# Side-chain substitutions in a minibinder against a Glycomyces dehydratase

A phenylalanine in a loop is the only aromatic residue at the binding site on the target, a putative pterin-4-alpha-carbinolamine dehydratase from Glycomyces. The site also takes in a helix rich in alanine and leucine, and the target's C-terminal end. The binder is a helical protein of 63 residues.

Target sequence: MSDQPLTEAEIELALSELPGWSHVDDRLERTWSFGGHLQALAAATAIGLLNEQRNHHSDLAVNYDKLTVATTTHSAGHKVSAKDIDLATAVSLLLD

Starting binder: SLARLYKILSGLREFARWAARKAREAKAAGDSESTRRYEGYFRAGLQAIELVKLAIEDEKRRQ

Predicted complex (target, then binder):
């Protein structure tokens, strides 16, 4: 349903309500810091499972105590769609 | 912080409950492929819960 790419204006509006997230290289990205490696790894695992539940996936990168979440929609030509906004919102609610 | 980890734990418990419900529904519908998929999600959720519990204990030791 929402696999179509969003316009730049639509992305800008959505980002105004997603503090910490950036639109870079046709992806939405954000990084969180944790108390240590185990905590970052645990958060990444939880997000991975929740992404399976919503049937939309993101790139997850753990660099010691930091987790970067990056999301784009391949079926939208590797552009940001509403699915990415929904995922970013859900991740923020969990980790903020 | 511990608060964030407890929120993650709560989210995983909800995920596991969702997976168990989906497995029961798929089983009742005779859809064995979906049943196995959701049973797998349930087991993964339980393992992730144990990982988060370890992360919580580790965070407590840091404080």
């Amino acid at each position: 349903m929402s696999d179509q790419p969003l316009t730049e204006a639509e992305i800008e509006l959505a980002l105004s309500e997603l503090p910490g997230w950036s639109h870079v290289d046709d992806r939405l990205e954000r990084t969180w810091s944790f108390g240590g490696h185990l905590q970052a790894l645990a958060a990444a695992t939880a997000i991975g499972l929740l992404n399976e539940q919503r049937n939309h996936h993101s790139d997850l990168a753990v660099n010691y105590d930091k987790l970067t979440v990056a999301t784009t929609t391949h079926s939208a030509g590797h552009k940001v769609s509403a699915k990415d906004i929904d995922l970013a919102t859900a991740v923020s609610l969990l980790l903020d | 912080s511990l608060a964030r980890l407890y929120k993650i734990l709560s989210g995983l418990r909800e995920f596991a409950r969702w997976a168990a419900r989906k497995a029961r529904e798929a089983k009742a519908a005779g859809d064995s492929e979906s049943t196995r998929r959701y049973e797998g999600y349930f087991r993964a959720g339980l393992q992730a819960i144990e990982l988060v519990k370890l992360a919580i204990e580790d965070e407590k030791r840091r404080q």

All structures and binding effects are computed, not measured. Each trial modifies the working design, meaning the best so far, and is compared with it.

## 1. Arg4Met + Val52Ala

Arg4Met + Val52Ala is predicted to stabilize the complex, and both substitutions are kept. In binder helix 1, Met4 gives up arginine's hydrogen bonds to the backbone of target Ser33 and Leu95 but still lies against Phe34 and Leu95, which may suit a nonpolar neighbour. In helix 2, position 52 only grazes target Ala42 before and after, while binder Leu51 gains contact with target Leu41. Neither substitution can be credited alone.

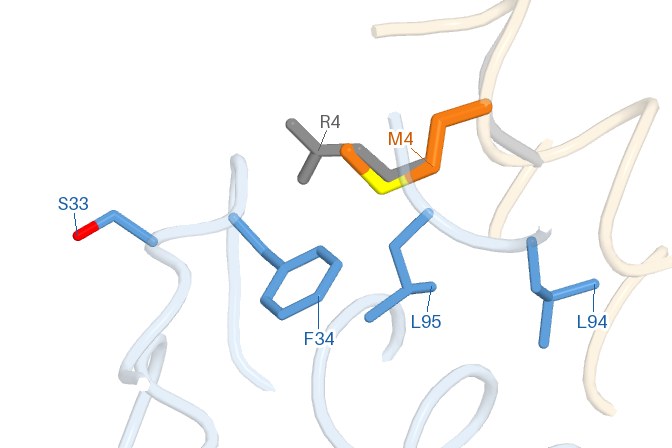
Arg4Met, with the old side chain gray, the new one orange, and target Ser33, Phe34, Leu94 and Leu95 blue. In every panel, a dashed line is a polar contact in that particular model; only those that persist from model to model count as bonds in the text.

## 2. Ile8Tyr + Tyr41Arg

Ile8Tyr + Tyr41Arg ranks far lower and yields no reliable model of the complex. Binder Ile8 ordinarily nestles among target Ala43, Leu94 and Leu95, and binder Tyr41 hydrogen-bonds to target Glu52. Crowding at position 8 is plausible, but either substitution could be responsible.

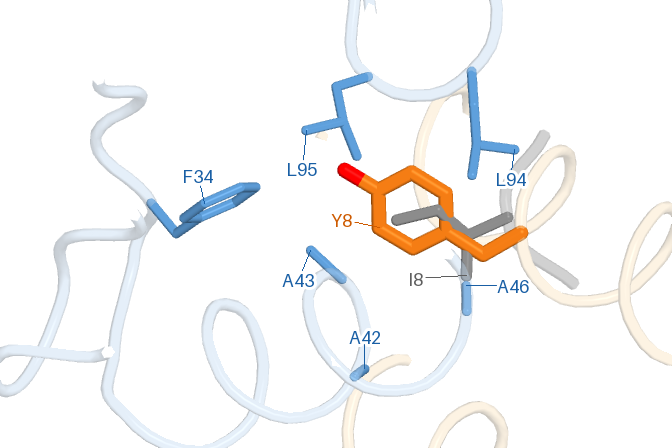
Ile8Tyr with target Ala43, Ala46, Leu94 and Leu95.

## 3. Leu51Val

The Leu51Val variant is predicted to bind worse. Leucine reaches from helix 2 to target Leu41 and Ala42, whereas valine retains only Ala42, suggesting that it is too short for this nonpolar patch.

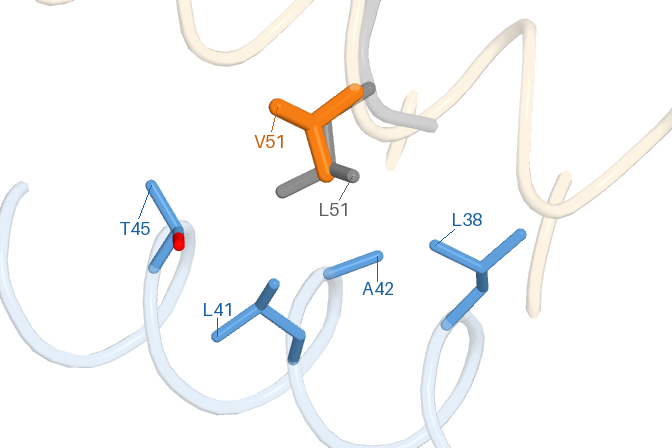
Leu51Val with target Leu38, Leu41, Ala42 and Thr45.

## 4. Trp18Gln

Trp18Gln is predicted to destabilize the complex. The tryptophan in helix 1 rests against target Gln53, and glutamine replaces that packing with a hydrogen bond. The broad ring may be worth more than a polar bond that must compete with water.

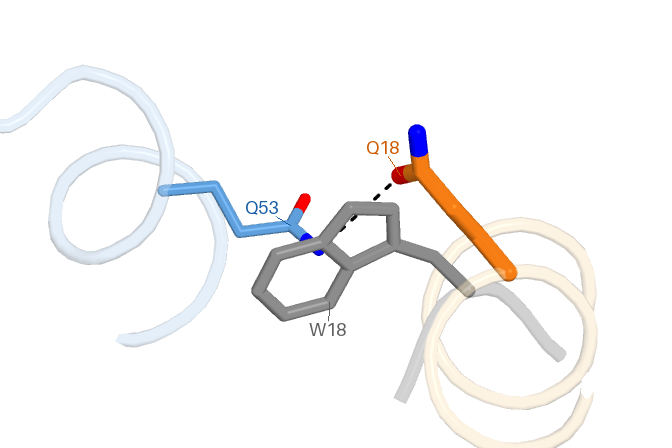
Trp18Gln beside target Gln53.

## 5. Phe15Tyr

Phe15Tyr ranks lower. Either ring, projecting from helix 1, contacts target Leu49, Leu50 and Gln53, so the added hydroxyl may be poorly accommodated near the leucines. Elsewhere, binder Tyr41 loses its hydrogen bond to target Glu52, and binder Asp58 its packing against target Leu38.

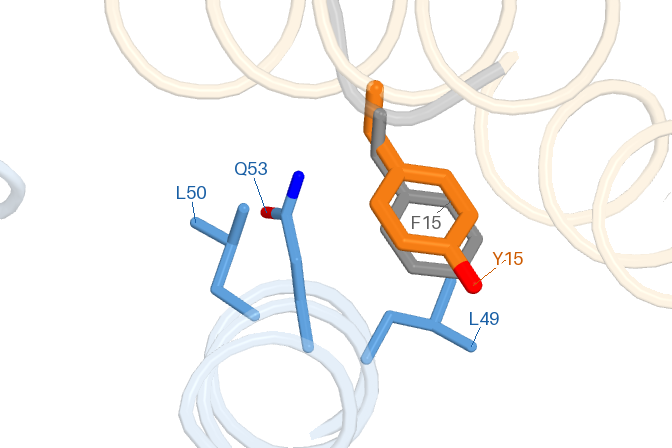
Phe15Tyr with target Leu49, Leu50 and Gln53.

## 6. Lys7Arg

Lys7Arg is predicted to be advantageous and enters the working design. Lysine in helix 1 hydrogen-bonds to the backbone of target Leu93 and Asp96. Arginine preserves those bonds, and also bonds to the backbone of target Leu94 and packs against that residue. Its flat guanidinium group donates hydrogen bonds in several directions, which probably suits the carbonyls exposed where the target's last helix ends.

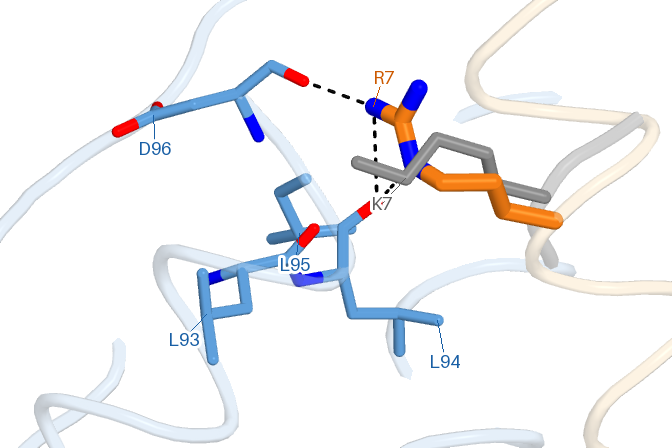
Lys7Arg with target Leu93, Leu94, Leu95 and Asp96.

## 7. Arg62His

Arg62His is predicted to be tolerated, leaving the ranking essentially unchanged, and is not adopted. At the end of helix 2, arginine touches target Gly35 and hydrogen-bonds to its backbone, while histidine makes no lasting contact. This loop interaction therefore seems to contribute little.

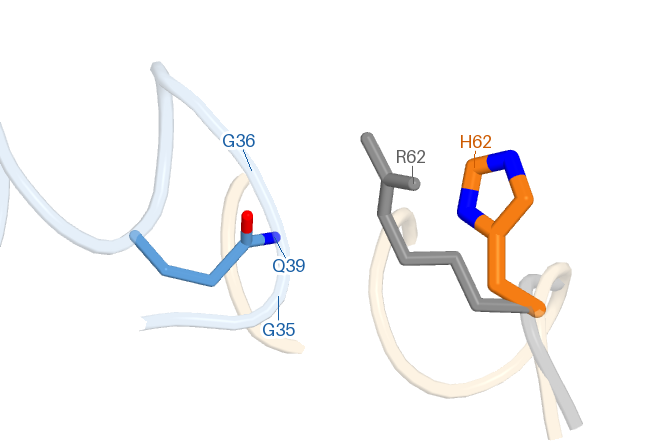
Arg62His with target Gly35, Gly36 and Gln39.

## 8. Phe15Ile

Phe15Ile is predicted to be strongly damaging. In the current working design, phenylalanine lies against target Leu49 and Gln53; isoleucine contacts Leu49 and Leu50 instead. Binder Arg7 and Ile8 both lose their hold on target Leu94, although binder Leu51 gains contact with target Leu38. Exchanging a flat ring for a shorter, branched side chain may shift how the binder sits.

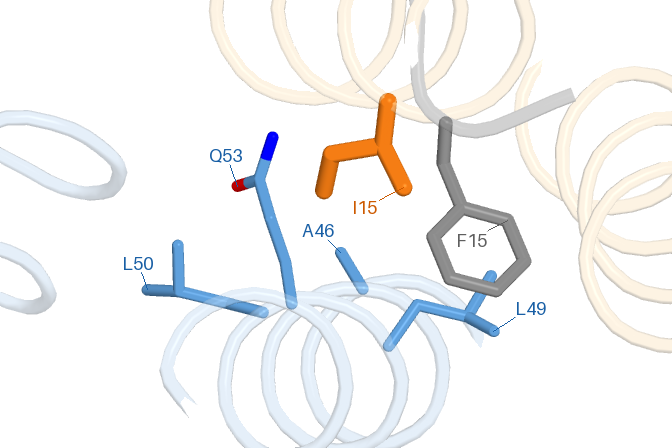
Phe15Ile with target Ala46, Leu49, Leu50 and Gln53.

## 9. Phe15Leu

With Phe15Leu, the design ranks far lower. It cannot be placed reliably on the target, so the new contacts are unknown. Leucine is nonpolar and favors helices, which suggests that the surface at target Leu49 and Gln53 needs the ring's shape as well as its hydrophobicity.

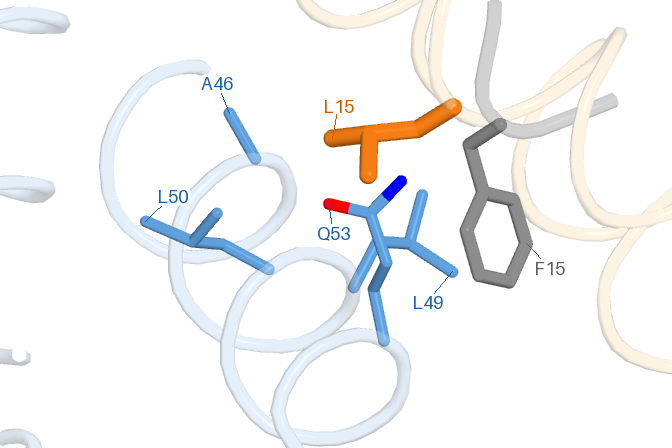
Phe15Leu with target Ala46, Leu49, Leu50 and Gln53.

## 10. Leu12Lys + Phe15Leu

Leu12Lys + Phe15Leu is predicted to destabilize the complex severely, and the binding geometry is uncertain. Binder Leu12 normally covers target Ala46, where a charge would probably be costly. However, Phe15Leu alone already causes a large drop, so the effect of lysine is unresolved.

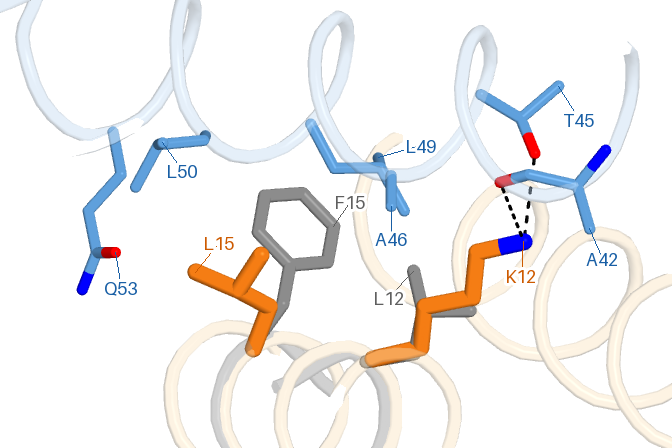
Leu12Lys + Phe15Leu with target Ala42, Ala46, Leu49 and Gln53.

## 11. Arg7Phe

The Arg7Phe variant is predicted to bind much worse and has no dependable bound model. A phenyl ring cannot donate hydrogen bonds to the backbone of target Leu93, Leu94 and Asp96, which likely accounts for the loss.

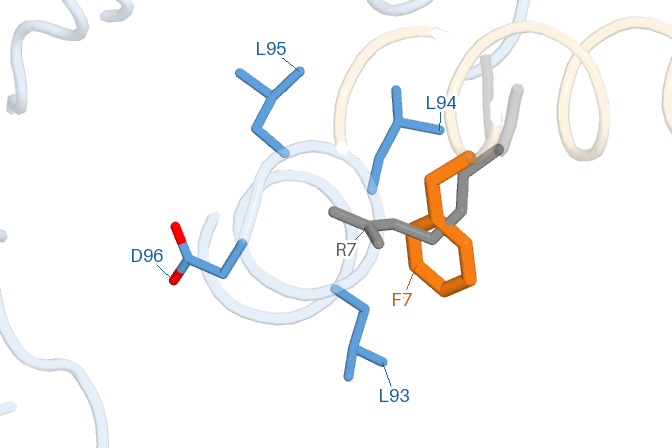
Arg7Phe with target Leu93, Leu94, Leu95 and Asp96.

## 12. Phe15Tyr + Arg62His

Phe15Tyr + Arg62His ranks lower. Binder Tyr15 contacts target Leu50 as well as Leu49 and Gln53, while binder His62 lets go of target Gly35. The single substitutions point to tyrosine as the cause, even though it touches more of the target.

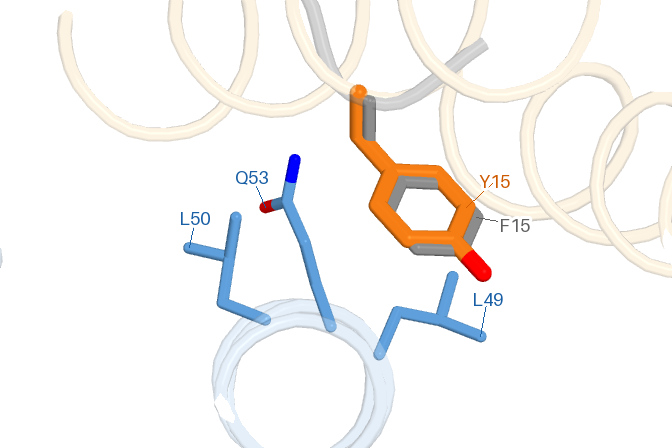
Phe15Tyr beside target Leu49, Leu50 and Gln53.

## 13. Arg7Ile + Arg62His

Arg7Ile + Arg62His is predicted to be very damaging, and no trustworthy arrangement emerges. Because Arg62His alone is tolerated, Arg7Ile is the likelier cause. Like phenylalanine, isoleucine offers no side-chain donor to the target's C-terminal backbone.

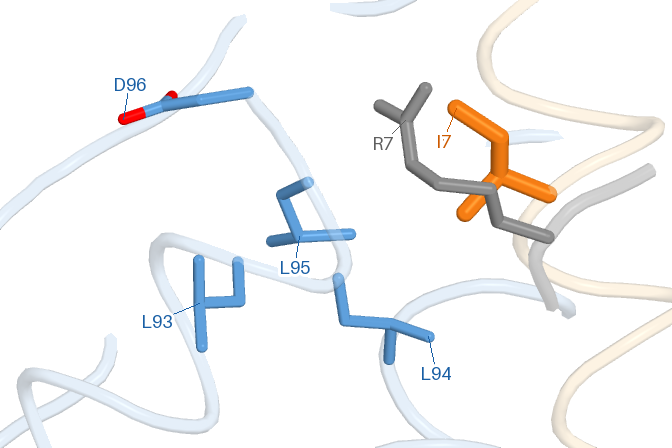
Arg7Ile with target Leu93, Leu94, Leu95 and Asp96.

## 14. Trp18Asn + Glu59Leu

Trp18Asn + Glu59Leu ranks far lower. The small Asn18 hardly reaches target Gln53, and position 59 in helix 2 only skims target Gly35 and Gln39 with either side chain. Binder Arg62 gains a hydrogen bond to target Gln39 but stops packing against Gly35. A cost for removing tryptophan would agree with trial 4, though Glu59Leu may contribute too.

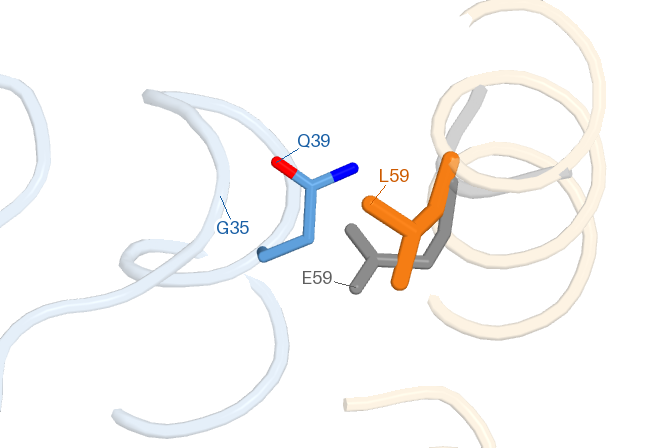
Glu59Leu with target Gly35 and Gln39.

## 15. Leu51Met + Leu54Tyr

Leu51Met + Leu54Tyr is predicted to destabilize the complex greatly. In helix 2, Met51 keeps target Ala42 but trades Leu41 for Thr45, and binder Tyr54 presses against target Leu38, which leucine merely brushes. Contact with target Leu41 is also lost with Leu51Val, but the contacts do not explain a drop this large.

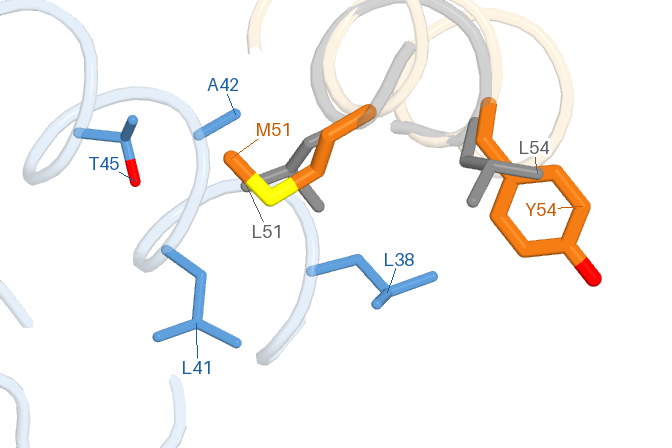
Leu51Met + Leu54Tyr with target Leu38, Leu41, Ala42 and Thr45.

## 16. Phe15Leu + Asp58Leu

The design with Phe15Leu + Asp58Leu is predicted to bind far worse, and its placement is unreliable. Binder Asp58 normally leans on target Leu38 and hydrogen-bonds to Gln39, a bond that leucine's side chain cannot make. Any cost of that change is masked by Phe15Leu.

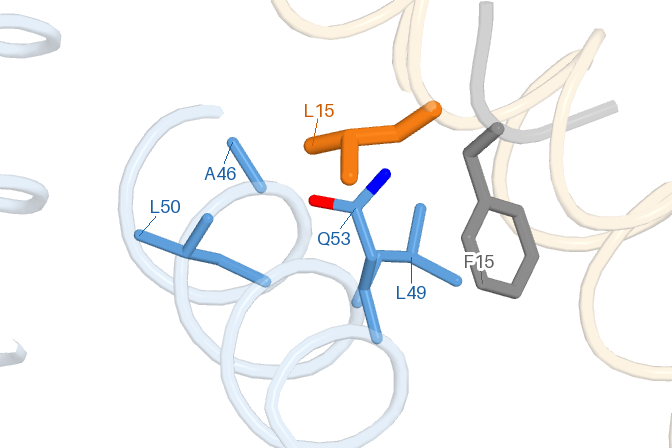
Phe15Leu beside target Ala46, Leu49, Leu50 and Gln53.

## 17. Gly11Phe

Gly11Phe is predicted to stabilize the complex and is kept. Glycine in helix 1 scarcely meets target Leu50, whereas phenylalanine contacts target Ala46, Leu49, Leu50 and Leu94. The ring appears to fill a vacant nonpolar space spanning both target helices. Binder Arg7 no longer packs against target Leu94 but retains its backbone hydrogen bonds.

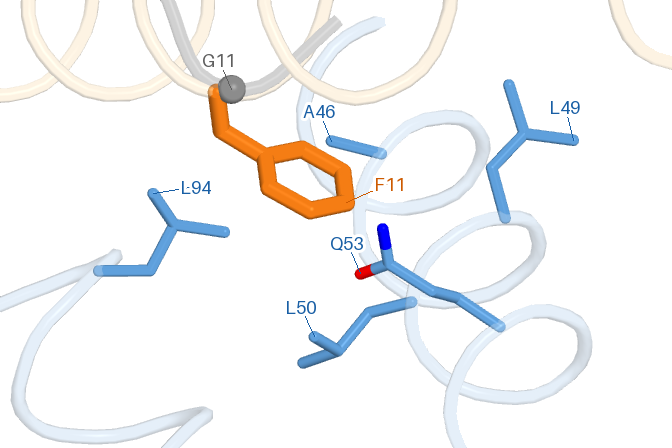
Gly11Phe with target Ala46, Leu49, Leu50, Gln53 and Leu94.

## Final design and target preferences

The best design carries Arg4Met + Lys7Arg + Gly11Phe + Val52Ala. It ranks far higher than the starting binder, and its interface is predicted with confidence.

Final sequence: SLAMLYRILSFLREFARWAARKAREAKAAGDSESTRRYEGYFRAGLQAIELAKLAIEDEKRRQ

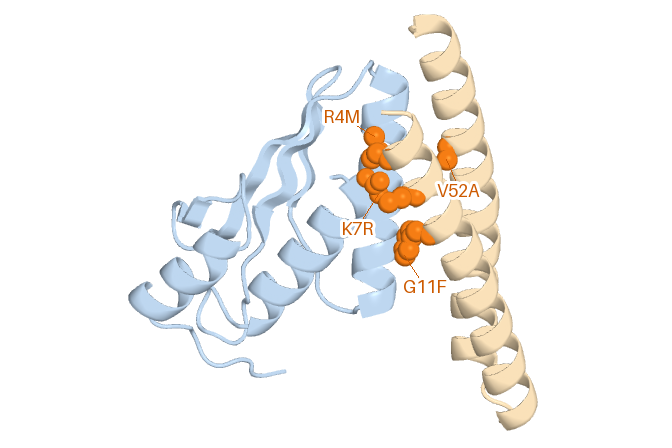
The final complex, with the target pale blue, the binder pale orange and the substituted side chains as orange spheres.

The predictions favor a nonpolar face on binder helix 1, with phenylalanines at 11 and 15 over the surface around target Leu49 and a broad Trp18 against target Gln53. Met4, Ile8 and Leu12 complete this face, though none is tested alone. Position 7 calls for a hydrogen-bond donor to the target's C-terminal backbone, preferably arginine.

On helix 2, the models favor Leu51 against target Leu41 and Ala42. Binder Tyr41, Ala55 and Asp58 supply hydrogen bonds whose individual value is unknown, while Arg62 appears replaceable. The predictions argue against nonpolar residues at 7, aliphatic residues or tyrosine at 15, smaller polar residues at 18 and a shorter side chain at 51.